Client: What surface does the binder cover on this target, a phosphopantetheine-binding protein from Halorhodospira?

The target sequence is: MTEETEARIERALREALTEIVPEADVGRLDAERTLHAQLGLDSVDFLRFQAALERTAGVSIPGAHGYRLATLDGCRRYLREKLLAG

The starting minibinder, 92 residues long, is: SYSDEEIIALIKRFANLAEAGGIELALFFAADLLRFVRKIRNKKLIKELKEEIEEELKKLKKSEDFESEDFQLIYNALKEILEALEAIEESQ

The two are predicted to dock like this:
Amino acid sequence: MTEETEARIERALREALTEIVPEADVGRLDAERTLHAQLGLDSVDFLRFQAALERTAGVSIPGAHGYRLATLDGCRRYLREKLLAG
Amino acid sequence: SYSDEEIIALIKRFANLAEAGGIELALFFAADLLRFVRKIRNKKLIKELKEEIEEELKKLKKSEDFESEDFQLIYNALKEILEALEAIEESQ
Repeated sequence: MTEETEARIERALREALTEIVPEADVGRLDAERTLHAQLGLDSVDFLRFQAALERTAGVSIPGAHGYRLATLDGCRRYLREKLLAG
Repeated sequence: SYSDEEIIALIKRFANLAEAGGIELALFFAADLLRFVRKIRNKKLIKELKEEIEEELKKLKKSEDFESEDFQLIYNALKEILEALEAIEESQ
């Protein structure tokens, strides 16, 4: 684990979330509650969020992994695995 | 509004999420799908969606967990979506 990797993860999440919800403030989100409930996302918004995260984090995210991205902490754990497993 | 491609992607995501144990997110997708499919008029899209849903229903019935409350909720949600598509087909 490095501070650079954690900073990359946080930047990627902030960029992807604000692409879908421009007013989103990652610092105010409950990290254990679902993103779709907190931000009022519909299903297509969630698909677009996953696609945006692939771009901002530079990783491939299979559709079957979407349930791992339902919360902010879930996204953090997932991205750590993808970036460190390389 | 959503494109035909986005609607197809939602169904494929639903199938993947249900299989991977993401039941809560799968039910979330199913609720949105029901609203969207009632507005579909493209015959090719309707046929493609029905085929995807029928395949998923078969997989759910074969699951060892089929009798669980979560799988029954998903199965019934998919059945409702399929019935909505069939109703649109009959009206055309």

Consultant: It covers a mostly helical patch with some adjoining loop, where nonpolar side chains lie among polar and charged ones. All structures and outcomes here are computed predictions, with no binding measurements behind them.

Client: What happens with Asn16 to Leu, in the binder's first helix?

Consultant: The modelled interaction gets stronger. The starting design has no reliable placement on the target, whereas this candidate settles with Leu16 against target Gly63 and Ala64. Such small residues probably leave a shallow surface that suits leucine better than a polar amide. This becomes the template, the best design so far, on which further mutations are made.

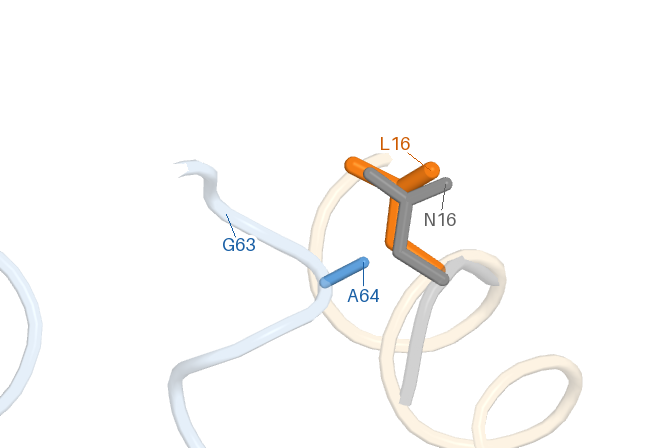
Asn16 to Leu beside target Gly63 and Ala64, with the old side chain gray, the new one orange and target residues blue. Dashes in these pictures mark polar contacts in a single prediction; a bond that most other predictions lack is treated as absent in the text.

Client: And Leu16 to Phe at that same spot?

Consultant: That is predicted to be deleterious. Leucine's fit against target Gly63 and Ala64 gives way to an uncertain placement of the binder. A rigid ring may be too bulky here, so Leu16 stays.

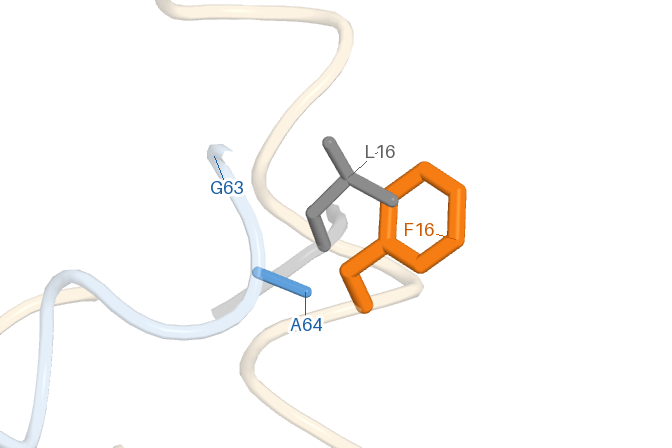
Leu16 to Phe, with target Gly63 and Ala64.

Client: What about Phe29 to Leu, in the second helix?

Consultant: It is predicted to diminish binding. Phe29 rests against target Ser43, Phe46 and Leu47, and with leucine no dependable arrangement emerges. Although still hydrophobic, the smaller side chain probably fills that space less well.

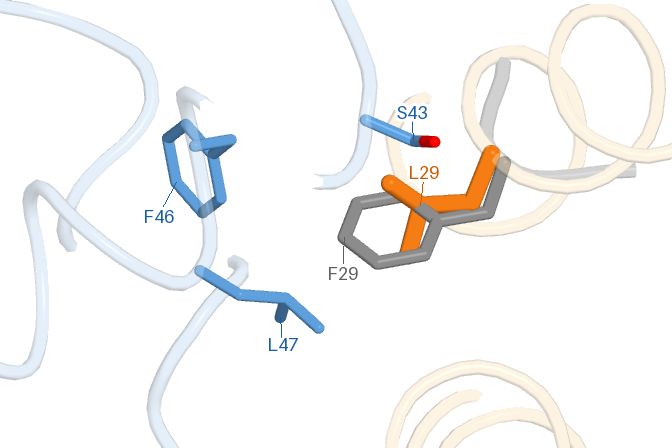
Phe29 to Leu, with target Ser43, Phe46 and Leu47.

Client: How does Asp32 to Lys fare, a turn further along?

Consultant: It is computed to be highly unfavorable. Asp32 lies against target Asp42, so reversing its charge might look attractive. But it also hydrogen bonds to the backbone and side chain of target Ser43, and lysine cannot accept hydrogen bonds as a carboxylate does. The candidate has no clear docking position, suggesting that those bonds outweigh the repulsion.

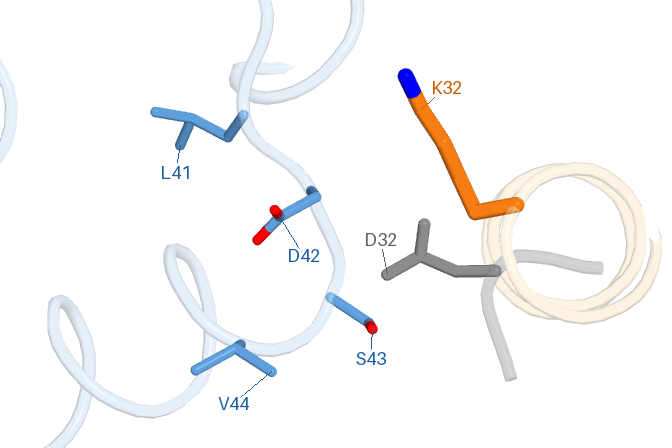
Asp32 to Lys, with target Leu41, Asp42, Ser43 and Val44.

Client: Suppose the first helix takes Leu10 to Glu together with Leu16 to Asn?

Consultant: The modelled interaction gets much weaker, and the binder's placement becomes doubtful. In the template, Leu10 touches target Ser43, Val44 and Leu47, while Leu16 covers target Gly63 and Ala64. The pair puts a charge by a largely nonpolar patch and undoes the earlier gain, so the glutamate's own share is unknown.

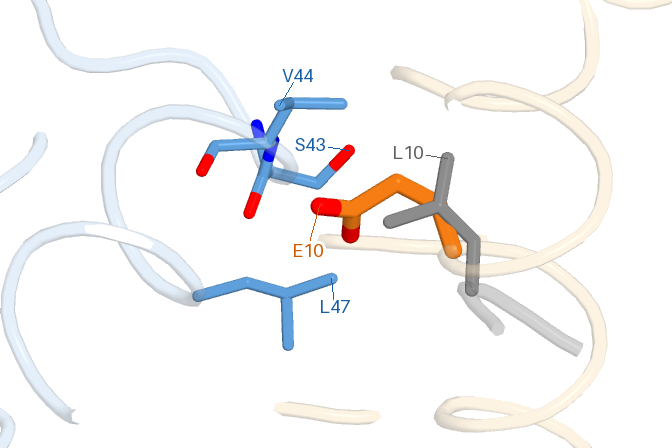
Leu10 to Glu laid onto the template's pose, with target Ser43, Val44 and Leu47.

Client: What about Leu16 to Phe combined with Phe36 to His, in the second helix?

Consultant: The pair is computed to be unfavorable. The template has Leu16 on target Gly63 and Ala64 and Phe36 on target Val44, while the candidate cannot be placed with confidence. Phe16 is already a setback alone, so this says little about the more polar histidine.

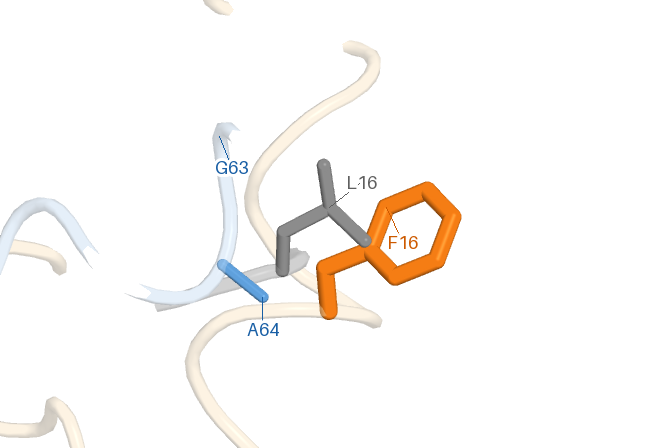
The Leu16 to Phe mutation of this pair, with target Gly63 and Ala64.

Client: And Arg13 to Leu, in the first helix?

Consultant: Predicted binding diminishes sharply. Arg13 lies along target Leu47 and Gly63 and hydrogen bonds to target Gln50; with leucine, the binder finds no convincing position. This site may need a polar group, which leucine lacks.

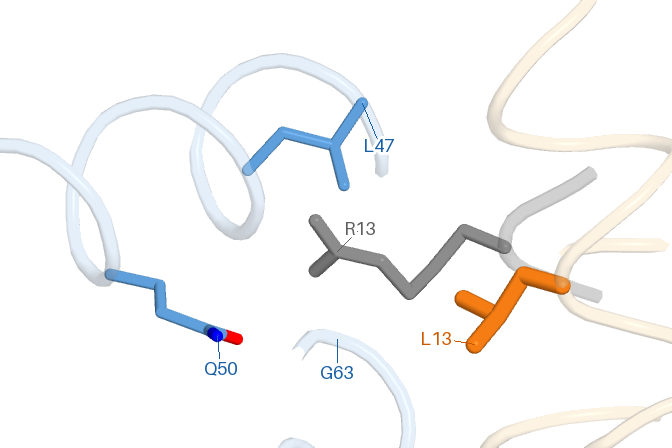
Arg13 to Leu overlaid on the template's pose, with target Leu47, Gln50 and Gly63.

Client: What does Leu25 to Lys do in the second helix?

Consultant: It is predicted to be strongly deleterious. Leu25 nestles against target Phe46 and Tyr67, and the lysine candidate has no well-defined binding mode. The likely cost is stripping water from a charged group to fit it between those rings.

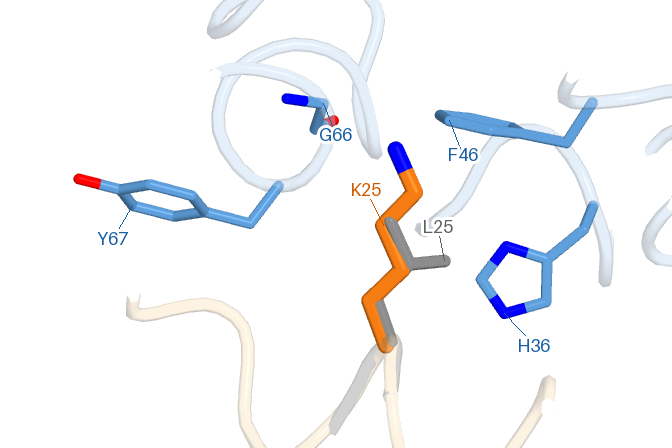
Leu25 to Lys laid onto the template's pose, with target His36, Phe46, Gly66 and Tyr67.

Client: How about Phe28 to Leu, on the same helix?

Consultant: The modelled interaction becomes far weaker. Phe28 meets target His36, Asp42 and Ser43, whereas leucine leaves the docking uncertain. A broad, flat ring plausibly fits against the histidine and its neighbors in a way that a branched side chain cannot.

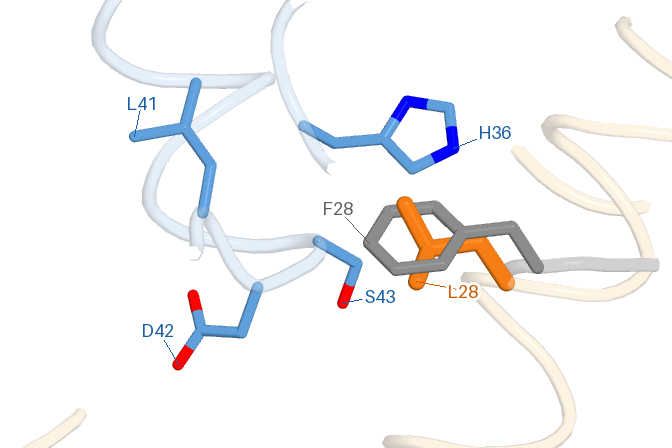
Phe28 to Leu, with target His36, Leu41, Asp42 and Ser43.

Client: And Leu10 to Lys by itself?

Consultant: That is computed to be very unfavorable. Leucine's contact with target Ser43, Val44 and Leu47 is replaced by no trustworthy arrangement. With a single mutation the cause is clearer, and it suggests that this patch tolerates charge poorly. The template still carries only Leu16 as a change.

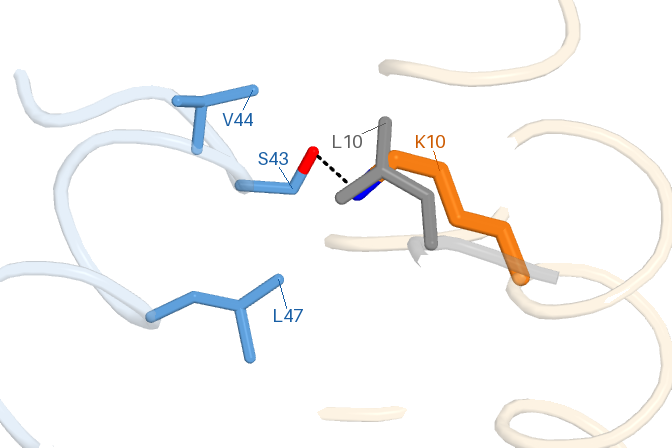
Leu10 to Lys, with target Ser43, Val44 and Leu47.

Client: What comes of Leu25 to Met?

Consultant: It is predicted to boost binding. Met25 keeps leucine's contacts with target Phe46 and Tyr67 and also reaches target Ala70. Methionine is long and flexible like lysine but uncharged, which probably lets it extend along this hydrophobic surface. Met25 joins the template.

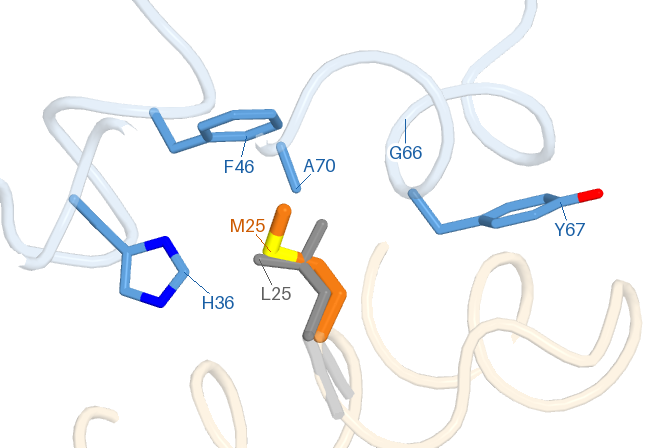
Leu25 to Met, with target His36, Phe46, Gly66, Tyr67 and Ala70.

Client: And Leu17 to Tyr, in the first helix?

Consultant: This mutation is predicted to be beneficial and is carried forward. Tyr17 touches target Gly66 and Tyr67 just as leucine does, while binder Ala20 loses contact with target Ala64. The ring may cover the same surface more fully, but the contacts alone do not explain the gain.

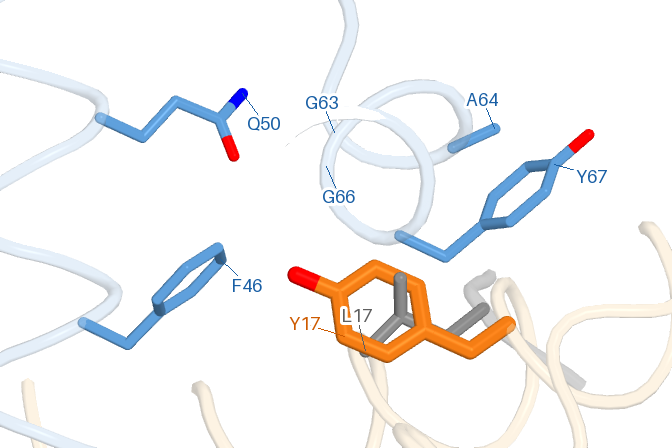
Leu17 to Tyr, with nearby target residues including Phe46, Gly66 and Tyr67.

Client: What about Ala20 to Tyr, a turn along that helix?

Consultant: The modelled interaction gets weaker. Ala20 touches target Tyr67; tyrosine keeps that contact, reaches target Ala64 and adds a backbone hydrogen bond with Tyr67. These additions do not account for the result, though the bulk may carry a cost. Ala20 stays.

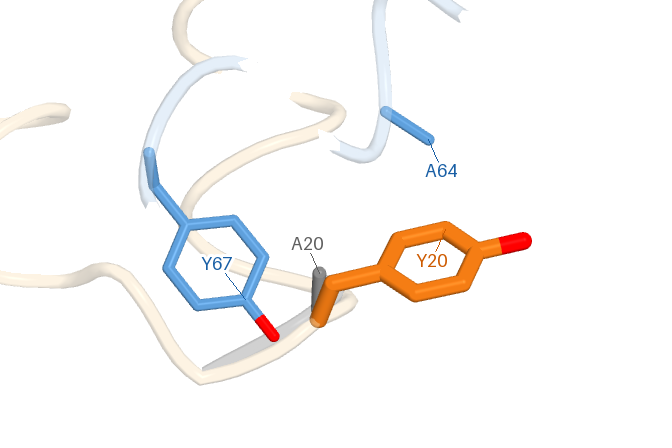
Ala20 to Tyr, with target Ala64 and Tyr67.

Client: How does Arg13 to Gln turn out?

Consultant: It is computed to be unfavorable, so the template keeps arginine. Gln13 still lies against target Leu47 and Gly63, but hydrogen bonds to the Gly63 backbone in place of target Gln50. Binder Phe36 also loses contact with target Asp42, so the binder may sit a little differently.

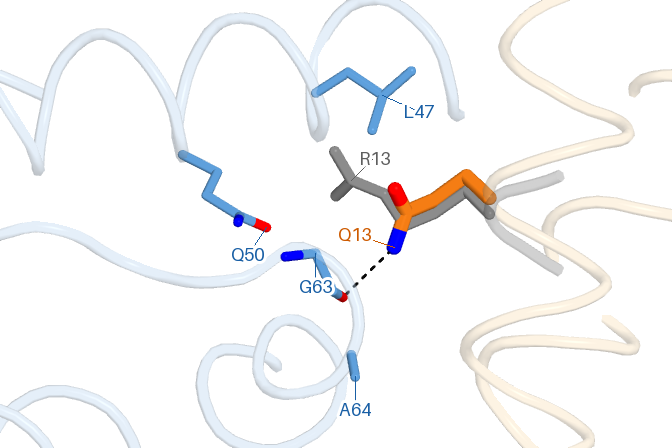
Arg13 to Gln, with target Leu47, Gln50, Gly63 and Ala64.

Client: And Leu10 to Val with Leu85 to Ile, in the fourth helix?

Consultant: Together they are predicted to boost binding, and both enter the template. Val10 keeps target Ser43 but no longer reaches Val44 or Leu47, and binder Phe36 parts from target Asp42. Neither side chain at position 85 makes a lasting target contact. The contacts leave the gain unexplained, and neither mutation can take the credit alone. Losing the Asp42 contact is evidently compatible with either outcome.

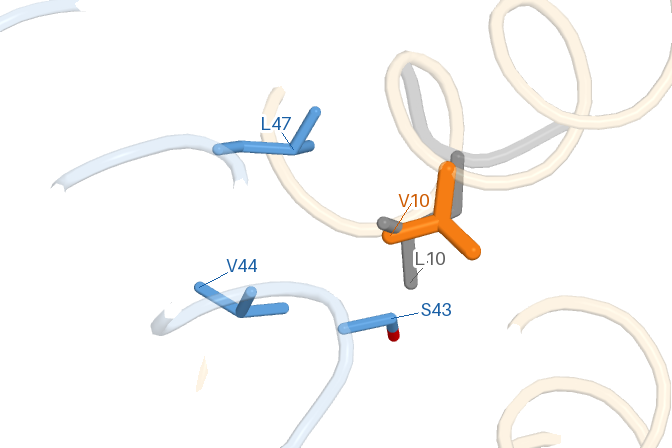
Leu10 to Val, with target Ser43, Val44 and Leu47.

Client: What about Arg13 to Asn?

Consultant: The modelled interaction strengthens, and Asn13 is kept. It touches target Leu47 but gives up arginine's contact with Gly63 and hydrogen bond to Gln50, so that bond is dispensable here. A short polar side chain may fit better than nonpolar leucine or longer glutamine, although those candidates come from different templates.

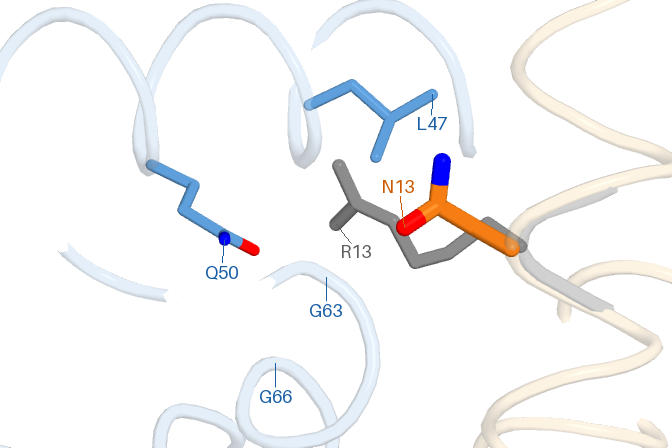
Arg13 to Asn, with target Leu47, Gln50, Gly63 and Gly66.

Client: What does Asn76 to Gly do in the fourth helix?

Consultant: It is predicted to be neutral. Neither residue is in steady contact with the target, and glycine's tendency to loosen helices has no evident effect. The template retains Asn76.

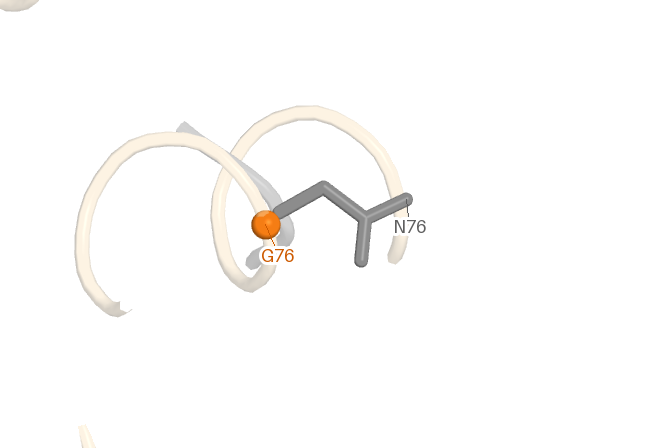
Asn76 to Gly, with no target residue near enough to draw.

Client: And Gly22 to Ala, in the loop between the first two helices?

Consultant: Predicted binding is essentially unchanged. Gly22 only grazes target Tyr67, while alanine rests against it. The added methyl group apparently contributes too little to matter, so Gly22 remains.

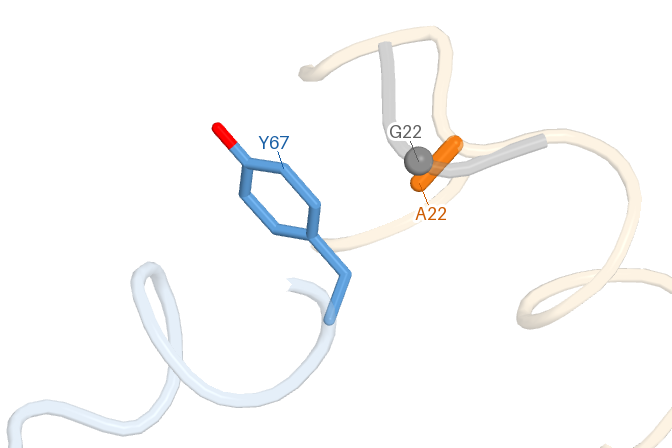
Gly22 to Ala, with target Tyr67.

Client: Which design comes out best overall?

Consultant: It is the template carrying Val10, Asn13, Leu16, Tyr17, Met25 and Ile85. Its modelled interaction is far stronger than that of the starting design, and its interface is predicted with confidence.

Its sequence is: SYSDEEIIAVIKNFALYAEAGGIEMALFFAADLLRFVRKIRNKKLIKELKEEIEEELKKLKKSEDFESEDFQLIYNALKEILEAIEAIEESQ

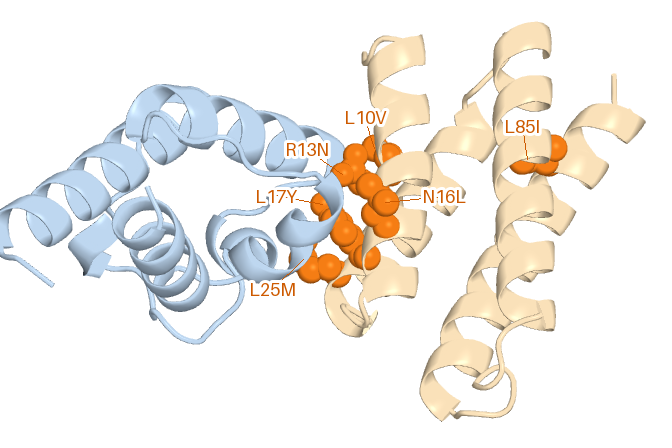
The whole final complex, with the target pale blue, the binder pale orange and side chains that differ from the start as orange spheres.

Client: So what does this target want from a binder?

Consultant: The predictions favor a largely hydrophobic face built from two helices. On the second helix, they favor aromatic rings at 28 and 29, with Phe28 by target His36 and Phe29 on target Phe46 and Leu47. Position 25 suits a flexible nonpolar chain that reaches target Phe46, Tyr67 and Ala70. Asp32 supplies hydrogen bonds to target Ser43 despite the nearby like charge, and Phe36 covers target Val44.

On the first helix, they favor leucine at 16 over target Gly63 and Ala64, tyrosine at 17 against target Gly66 and Tyr67, a short polar residue at 13, a nonpolar one at 10 and a small one at 20. Binder Tyr2 also hydrogen bonds to target Asp42, and binder Glu6 forms a salt bridge with target Arg48, though no candidate tests either.

The predictions argue against charge at 10 or 25, lysine at 32, leucine at 13, 28 or 29, glutamine at 13, and large rings at 16 or 20. Throughout, they appear to reward a side chain's fit to its patch more than extra contact for its own sake.